Mutations in an antibody Fv modelled against an AP2-like integrase N-terminal domain-containing protein

The starting design is an antibody Fv whose heavy chain (HC) lies across a helix and a strand of the target, an AP2-like integrase N-terminal domain-containing protein, with its light chain (LC) on adjoining strands and a loop. All structures and effects are computed, by modelling and comparing interfaces, rather than measured.

Target sequence: MINYGVSSKYSFGEWSHKVYGPFKTKEQAEKWLNTEECDFREREIMSKTAAIKLAGKKAVENAIEV

Starting design: VH: QVQLQQSGTELVMPGASVKMSCKASGYTFTYYIMHWVKQRPGQGLEWIGSIYPWNGKTSHNEKFKGKATLTVDESSSTAYMQLSSLTSEDSAVYFCSRPSTLIESTGYWGQGTSVTVSS VL: DIVLTQSPAILSVSPGERVSFSCRASQNIDQYLHWYQQRTNESPRLIIKYANQLLSGIPSRFSGSGSGTDFTLSINSVESEDIADYYCQQKDSRPFTFGGGTKLELK

Co-folded model of the target and the binder:
């Protein structure tokens, strides 16, 4: 139900992650997907648990509101 | 489980059009980009373009603008590619692909649709 | 367009041998280089992303290295199931281009 957007870039041997949300609806998630097209950044909608595992609890707690 | 099921073999005449399908299941169709790739014997692989199902926008290899039209039907979770003004150069196998993601390492490819343009 | 040159066109090896596939880019693509395996009559499958990140389910005998313009895919002990065509692909800039491929075959 509640999801987050994660935008990640791989460079210099490291991943960096930006976390957006939370999103309460599919439409909110799709709106976020529509805000940027960037071939070298991977963007994915995922659960809070998955976002924490990938980007860390602090990043999810400080998610960027959209 | 994720599957991409493509439509069957097409035998078509030069100058005609063909529309093939790629039905997705096992994931949220509108959250992930879909790529289309052409493979001719001896020519390797070519990226045709991509479609963003959440808004229907496309990005094409310039070589395929005007040749390939990419669309989606969200209600059926199906991506389509139409090829127009067919010539022998269009005889190939065409794949749809949903790439690997941050949380799912496996990328998925359809089984391919073979198009043969005959005289 | 970024040109990817794969060499050699054909690699003939015996089971258990180490093999390396070369991919050279016409310009710097950092690490935005991916490797695909395609067995006869199958769809391509991604085996390595970002030059050196092995995908889940791909045997650890596969590895990738390189950045910038020179990239290598290696299999440290070839098995019969590895017989396939191998393609590199760049996703640094559009259009996303593939190399011409290297065919791996058994002697």
């Amino acid at each position: 139900m509640i999801n987050y957007g994660v935008s990640s870039k791989y460079s210099f041997g490291e991943w960096s992650h930006k976390v957006y949300g939370p999103f309460k609806t599919k439409e909110q998630a799709e709106k976020w997907l529509n805000t940027e097209e960037c071939d070298f950044r991977e963007r994915e909608i995922m659960s809070k648990t998955a976002a924490i595992k990938l980007a860390g609890k602090k990043a999810v707690e400080n998610a960027i509101e959209v | 489980q994720v599957q991409l099921q493509q439509s069957g073999t097409e035998l078509v005449m030069p100058g005609a059009s063909v529309k093939m399908s790629c039905k997705a299941s096992g994931y949220t169709f509108t959250y992930y980009i879909m790529h289309w790739v052409k493979q001719r014997p001896g020519q390797g692989l070519e990226w045709i373009g991509s479609i963003y199902p959440w808004n229907g926008k496309t990005s094409h290899n310039e070589k395929f603008k005007g040749k390939a039209t990419l669309t989606v039907d969200e209600s059926s979770s199906t991506a389509y590619m139409q090829l127009s003004s067919l010539t022998s150069e269009d005889s190939a196998v065409y794949f749809c692909s949903r790439p690997s993601t941050l949380i799912e390492s496996t990328g998925y490819w359809g089984q391919g649709t073979s198009v043969t343009v005959s005289s | 367009d970024i040109v990817l040159t794969q060499s050699p066109a054909i690699l003939s090896v015996s089971p258990g041998e180490r093999v390396s596939f070369s991919c050279r880019a016409s310009q710097n693509i950092d690490q935005y280089l991916h490797w695909y395996q395609q067995r006869t009559n199958e769809s391509p499958r991604l085996i390595i992303k970002y030059a050196n990140q092995l995908l889940s389910g791909i045997p650890s005998r596969f590895s990738g290295s390189g950045s910038g313009t020179d990239f290598t895919l290696s299999i440290n002990s070839v098995e019969s199931e590895d017989i396939a065509d191998y393609y590199c692909q760049q996703k640094d800039s559009r259009p996303f281009t593939f190399g011409g491929g290297t065919k791996l075959e058994l002697k």

Numbering is sequential along each chain, and residues without an HC or LC label belong to the target. HC Tyr31, Trp54 and Asn55 cover the helix from Lys26 to Asn34. In CDR-H3, HC Thr101, Leu102 and Ile103 all hydrogen-bond to Glu44 on the strand. LC Tyr50 rests on Tyr10, Trp15 and Glu42, while LC Arg94 forms a salt bridge with Asp39.

LC D92Y is predicted to be beneficial. The aspartate in CDR-L3 has no lasting contact, whereas the tyrosine lies against Phe40, probably covering nonpolar surface that a short, charged side chain suits poorly. This variant becomes the current lead.

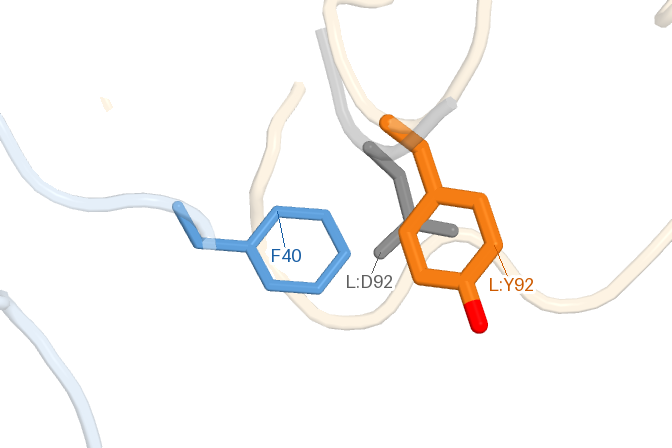
LC D92Y beside Phe40, with the old side chain gray, the new one orange and target residues blue. In every panel, a dashed line is a polar contact in that particular model; the text goes by what most predictions agree on, which may be fewer bonds.

With HC Y32M + Y52H + W54H + I103R, predicted affinity falls sharply. The model finds no reliable placement, so new contacts are unknown. The replaced residues hydrogen-bond to Glu37 and Glu44 and cover Leu33 and Met46, and disturbing so many supports together may be the cause.

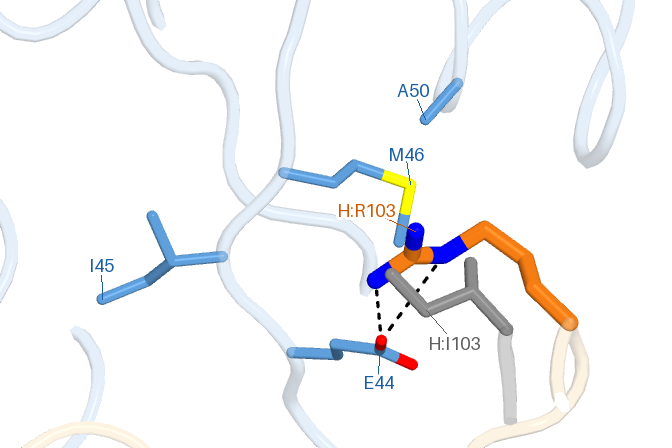
HC I103R with Glu44, Ile45, Met46 and Ala50.

HC N55V + T101P + I103L gives a predicted gain and is carried forward. The Fv shifts on the target. HC Val55 trades a hydrogen bond to Asn34 for packing against Lys26 and Ala29, and HC Pro101 gives up the bond to Glu44, now only grazing it. HC Leu103 leaves Glu44 and Met46 for Ala50, Lys53 and Leu54 on a second helix. Nonpolar packing may outweigh the lost hydrogen bonds, though no single mutation can be credited.

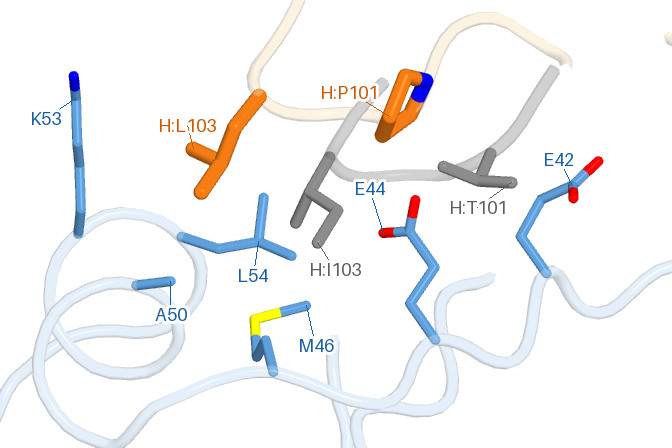
HC I103L + T101P with Glu42, Glu44, Met46, Ala50, Lys53 and Leu54.

HC W54Y + K57I with LC Y32F + Y50F is expected to be a much weaker binder than the current lead. Its placement is uncertain. The mutations shrink the ring that now spans Asn3, Phe23, Lys26, Ala29 and Ile45, and remove the HC Lys57 bond to Asn34. They also delete LC hydroxyls that can bond to Glu42 and the backbone of Tyr10 and Phe40.

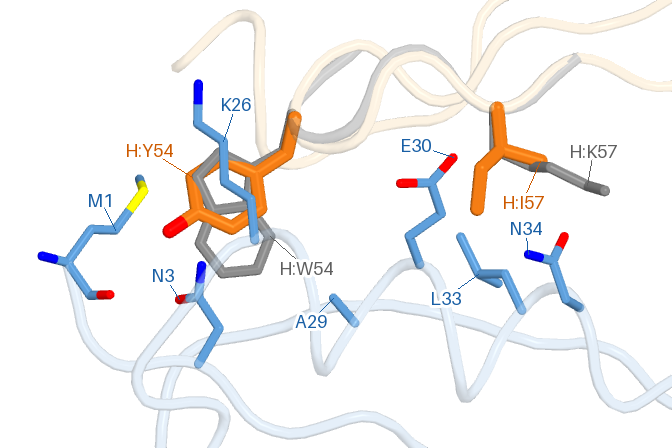
HC W54Y + K57I laid onto the earlier pose, near Lys26, Ala29, Leu33 and Asn34.

Predicted affinity is far lower for HC Y52D with LC Y50K + Y92F. No dependable complex emerges. In the current lead, HC Tyr52 covers Leu33, LC Tyr50 covers Tyr10 and Trp15, and LC Tyr92 meets Phe40. Charged groups at the first two sites plausibly suit those greasy surfaces poorly, even with Glu42 available to the lysine.

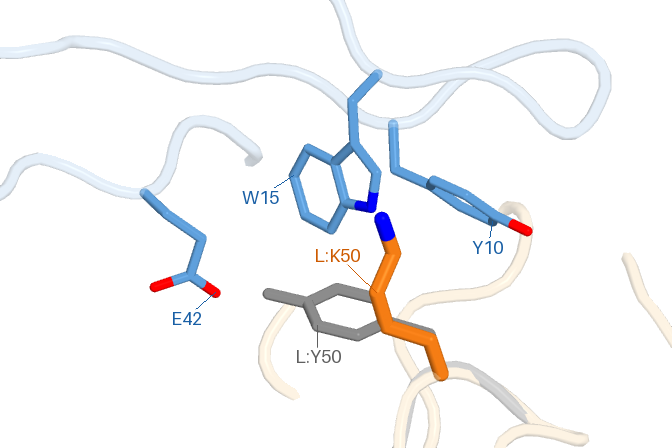
LC Y50K laid onto the earlier pose, with Tyr10, Trp15 and Glu42.

A large predicted loss follows HC Y52M + L102V with LC Y32F + Y50F. The model cannot settle on a binding position. Valine may be too short to reach Trp15 and Leu54 as HC Leu102 does, and all three tyrosine replacements remove hydrogen-bonding groups.

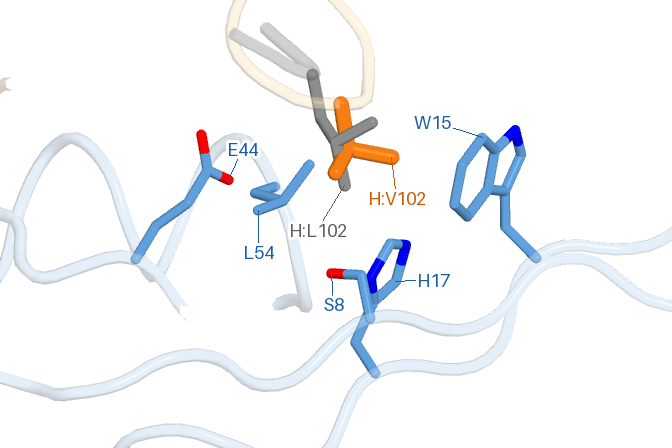
HC L102V with Ser8, Trp15, His17, Glu44 and Leu54.

HC W54R + L103F with LC R94Y is predicted to be strongly deleterious. Without a trustworthy structure, only the old contacts offer clues. Arginine replaces a broad ring near the positive Lys26, phenylalanine may crowd the site at Ala50 and Leu54, and the salt bridge to Asp39 is no longer possible.

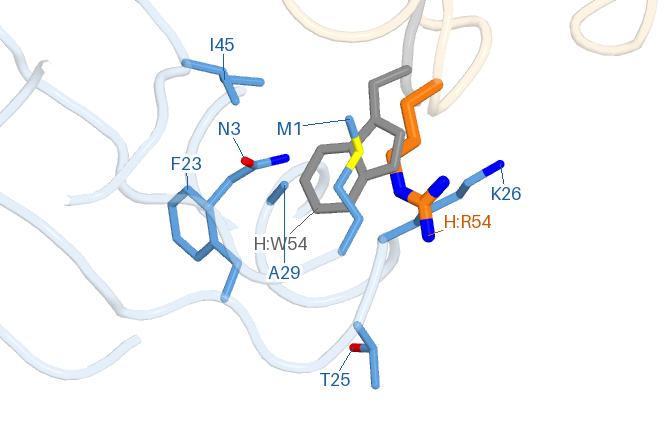
HC W54R laid onto the earlier pose, near Asn3, Phe23, Lys26, Ala29 and Ile45.

For HC Y31H + L102G + L103P with LC Y92F, predicted affinity drops steeply. HC Gly102 only brushes Trp15 and Leu54, and HC Pro103 touches Trp15 instead of the helix. HC His31 gains a bond to the Ser47 backbone but leaves Ile45, while LC Phe92 stays on Phe40 without the backbone bond. Losing both leucines is a likely contributor, and LC Gln31 and Tyr32 also let go of Tyr10.

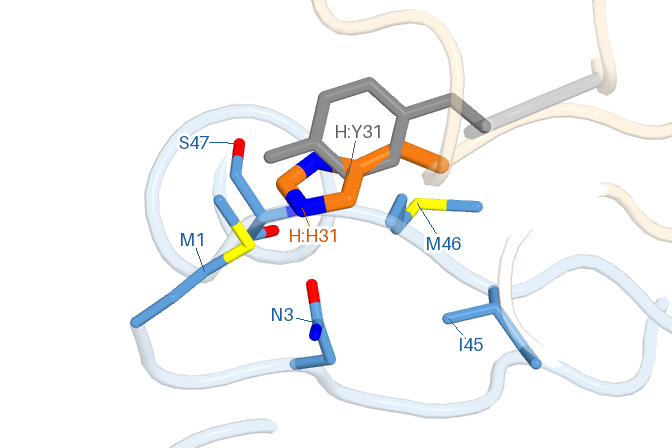
HC Y31H with Met1, Asn3, Ile45, Met46 and Ser47.

LC F96Y is predicted to be neutral. Neither ring makes a persistent contact from this CDR-L3 position, so the added hydroxyl appears to have no target partner. The current lead keeps phenylalanine.

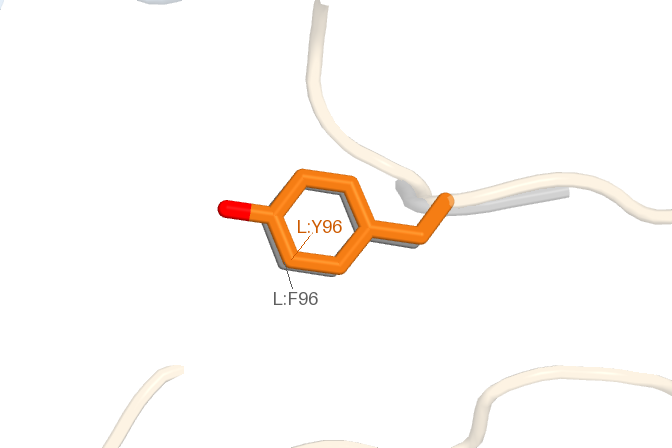
LC F96Y, with no target residue close enough to be drawn.

HC S105E brings a large predicted loss. The serine in CDR-H3 has no stable target contact, and the variant cannot be placed reliably, so the contacts do not explain this result.

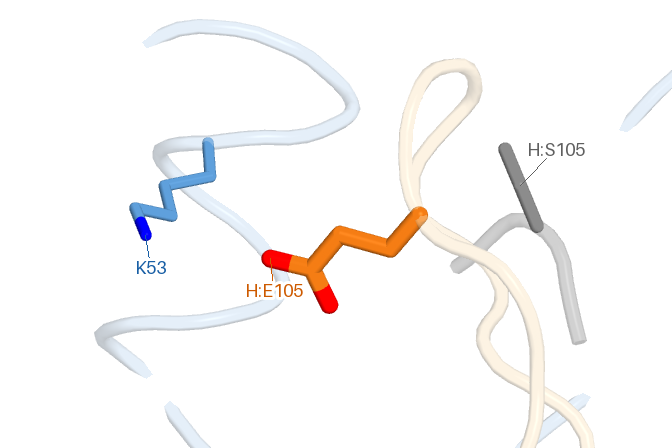
HC S105E with Lys53.

Predicted affinity is much lower with HC Y31G + Y52H and LC Y92A. HC Gly31 retains little of the packing against Ile45 and Met46, and HC His52 moves from Leu33 and Arg43 to Ile45. LC Ala92 preserves both the packing and the backbone bond at Phe40. HC Leu103 also loses Ala50 and Lys53, suggesting that the disruption spreads beyond the mutated sites.

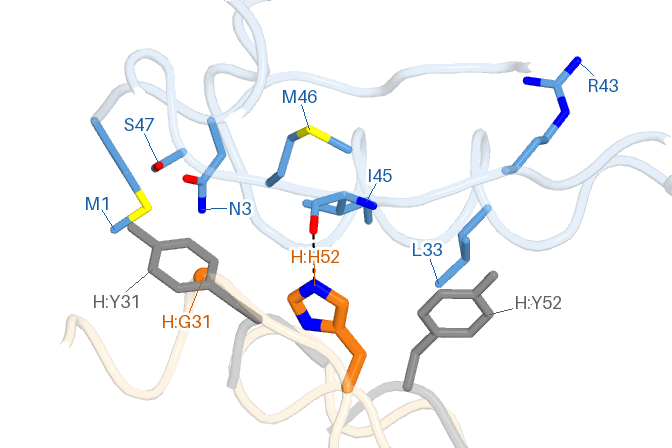
HC Y31G + Y52H near Leu33, Arg43, Ile45 and Met46.

HC L103K with LC Q53V + Y92K is expected to bind far more weakly. HC Lys103 scarcely reaches Trp15 and Leu54, perhaps because its charge is unwelcome in the leucine's site beside Lys53. HC Leu102 loses Trp15 and Glu44 as well. LC Val53 gives up faint contacts with Tyr10 and Trp15, and LC Lys92 remains on Phe40 but lacks the backbone bond.

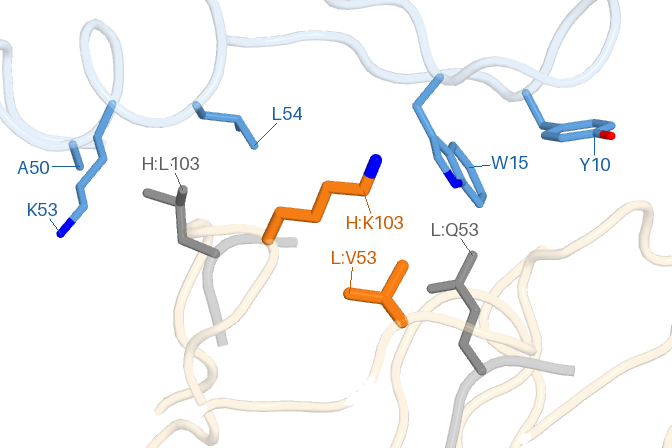
HC L103K and LC Q53V with Tyr10, Trp15, Ala50, Lys53 and Leu54.

With HC Y31I + I33E + Y52L + G107D, predicted affinity rises, and the variant becomes the current lead. HC Ile31 keeps Ile45 while releasing Met1 and Met46. HC Leu52 drops the bond to the Arg43 backbone and contacts both Leu33 and Ile45, while HC Val55 moves onto Leu33. Positions 33 and 107 of the HC make no lasting contact before or after, and LC Tyr32 and Tyr92 switch from Phe40 to Arg41. A closer aliphatic fit is plausible, but the four effects cannot be separated.

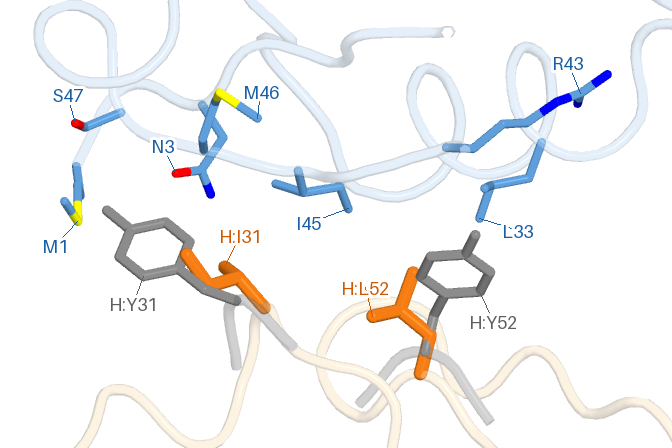
HC Y31I + Y52L near Leu33, Arg43, Ile45 and Met46.

HC I31W + W54Y + L102K with LC Y50W is predicted to be highly deleterious. HC Lys102 keeps the leucine's contacts and adds salt bridges to Glu42 and Glu44. However, HC Trp31 leaves Ile45 for Asn3 and Ser47, HC Tyr54 loses Asn3, Phe23 and Thr25, and LC Trp50 loses Tyr10 and the bond to Glu42. The new charge pairs apparently do not compensate.

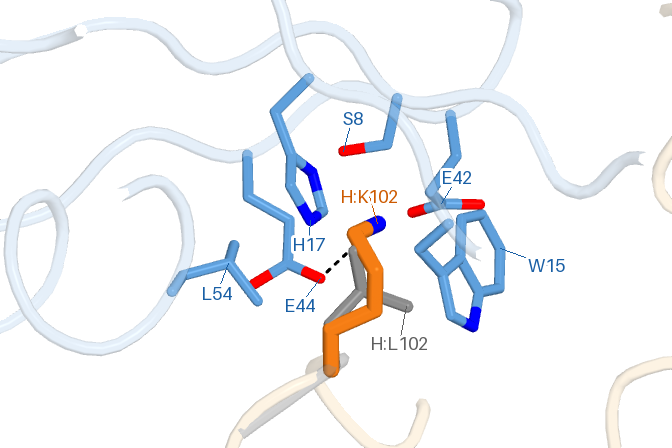
HC L102K with Ser8, Trp15, His17, Glu42, Glu44 and Leu54.

The predicted loss is also large for HC W54R + V55I with LC N52D + Y92H. HC Arg54 merely skims Ile2 and Lys26 in place of the tryptophan's broad contact, and LC His92 no longer holds Arg41. These losses probably dominate, since HC Ile55 keeps the valine's contacts with Glu30 and Leu33, and LC Asp52 gains a hydrogen bond to Tyr10.

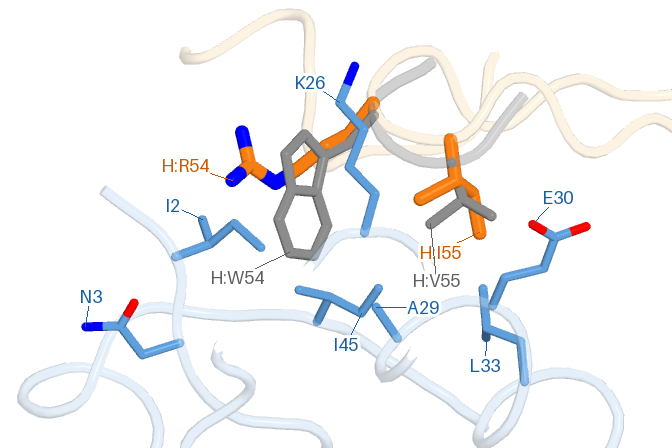
HC W54R + V55I near Ile2, Lys26, Ala29, Glu30, Leu33 and Ile45.

LC Q53E leaves predicted affinity essentially unchanged. The glutamine in CDR-L2 hydrogen-bonds to Tyr10 and the glutamate has no regular partner, which suggests that this bond contributes little. The mutation is not retained.

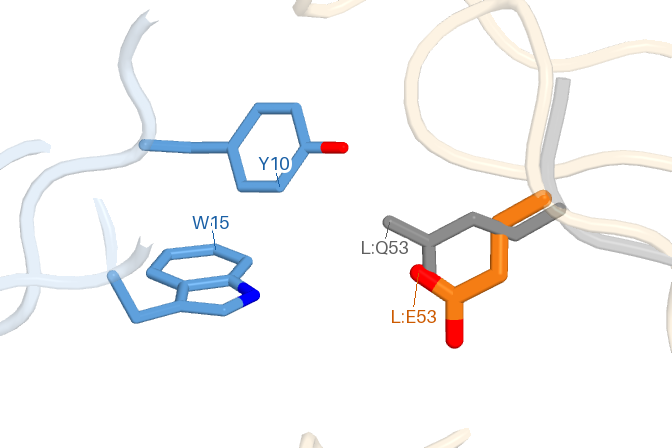
LC Q53E with Tyr10 and Trp15.

The best design overall combines LC D92Y with HC Y31I + I33E + Y52L + N55V + T101P + I103L + G107D. It is expected to be a much stronger binder than the starting design, and its interface is modelled with confidence.

Final design: VH: QVQLQQSGTELVMPGASVKMSCKASGYTFTIYEMHWVKQRPGQGLEWIGSILPWVGKTSHNEKFKGKATLTVDESSSTAYMQLSSLTSEDSAVYFCSRPSPLLESTDYWGQGTSVTVSS VL: DIVLTQSPAILSVSPGERVSFSCRASQNIDQYLHWYQQRTNESPRLIIKYANQLLSGIPSRFSGSGSGTDFTLSINSVESEDIADYYCQQKYSRPFTFGGGTKLELK

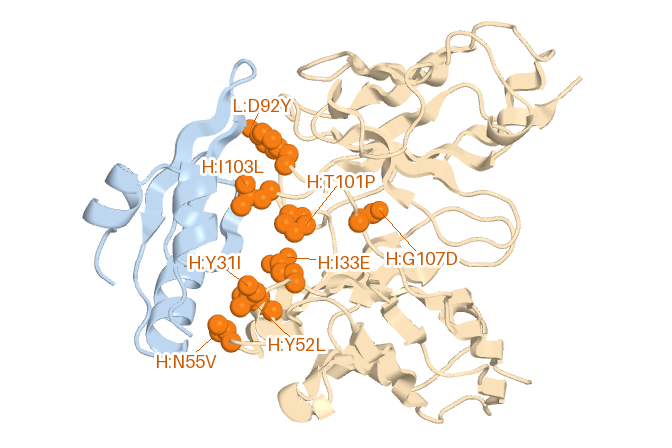
The final complex, with the target pale blue, the binder pale orange and side chains that differ from the start as orange spheres.

The predictions favor nonpolar coverage of two target patches. At the first, aliphatic side chains at HC 31, 52 and 55 cover Leu33 and Ile45, while HC Trp54 reaches Phe23, Lys26 and Ala29. At the second, leucines at HC 102 and 103 cover Trp15, Ala50 and Leu54, with a backbone bond from HC Leu102 to Glu44. On the LC, the predictions favor tyrosines at 32, 50 and 92, which combine packing with hydrogen bonds around Tyr10, Arg41 and Glu42. LC 53 and 96 tolerate the conservative changes tried.

The predictions disfavor replacing HC Trp54 or the three LC tyrosines, and shortening or charging the CDR-H3 leucines. These warnings rest on combined mutations, so they are less certain for any one position. Glutamate at HC 105 is disfavored on its own, although the serine it replaces holds no steady contact with the target.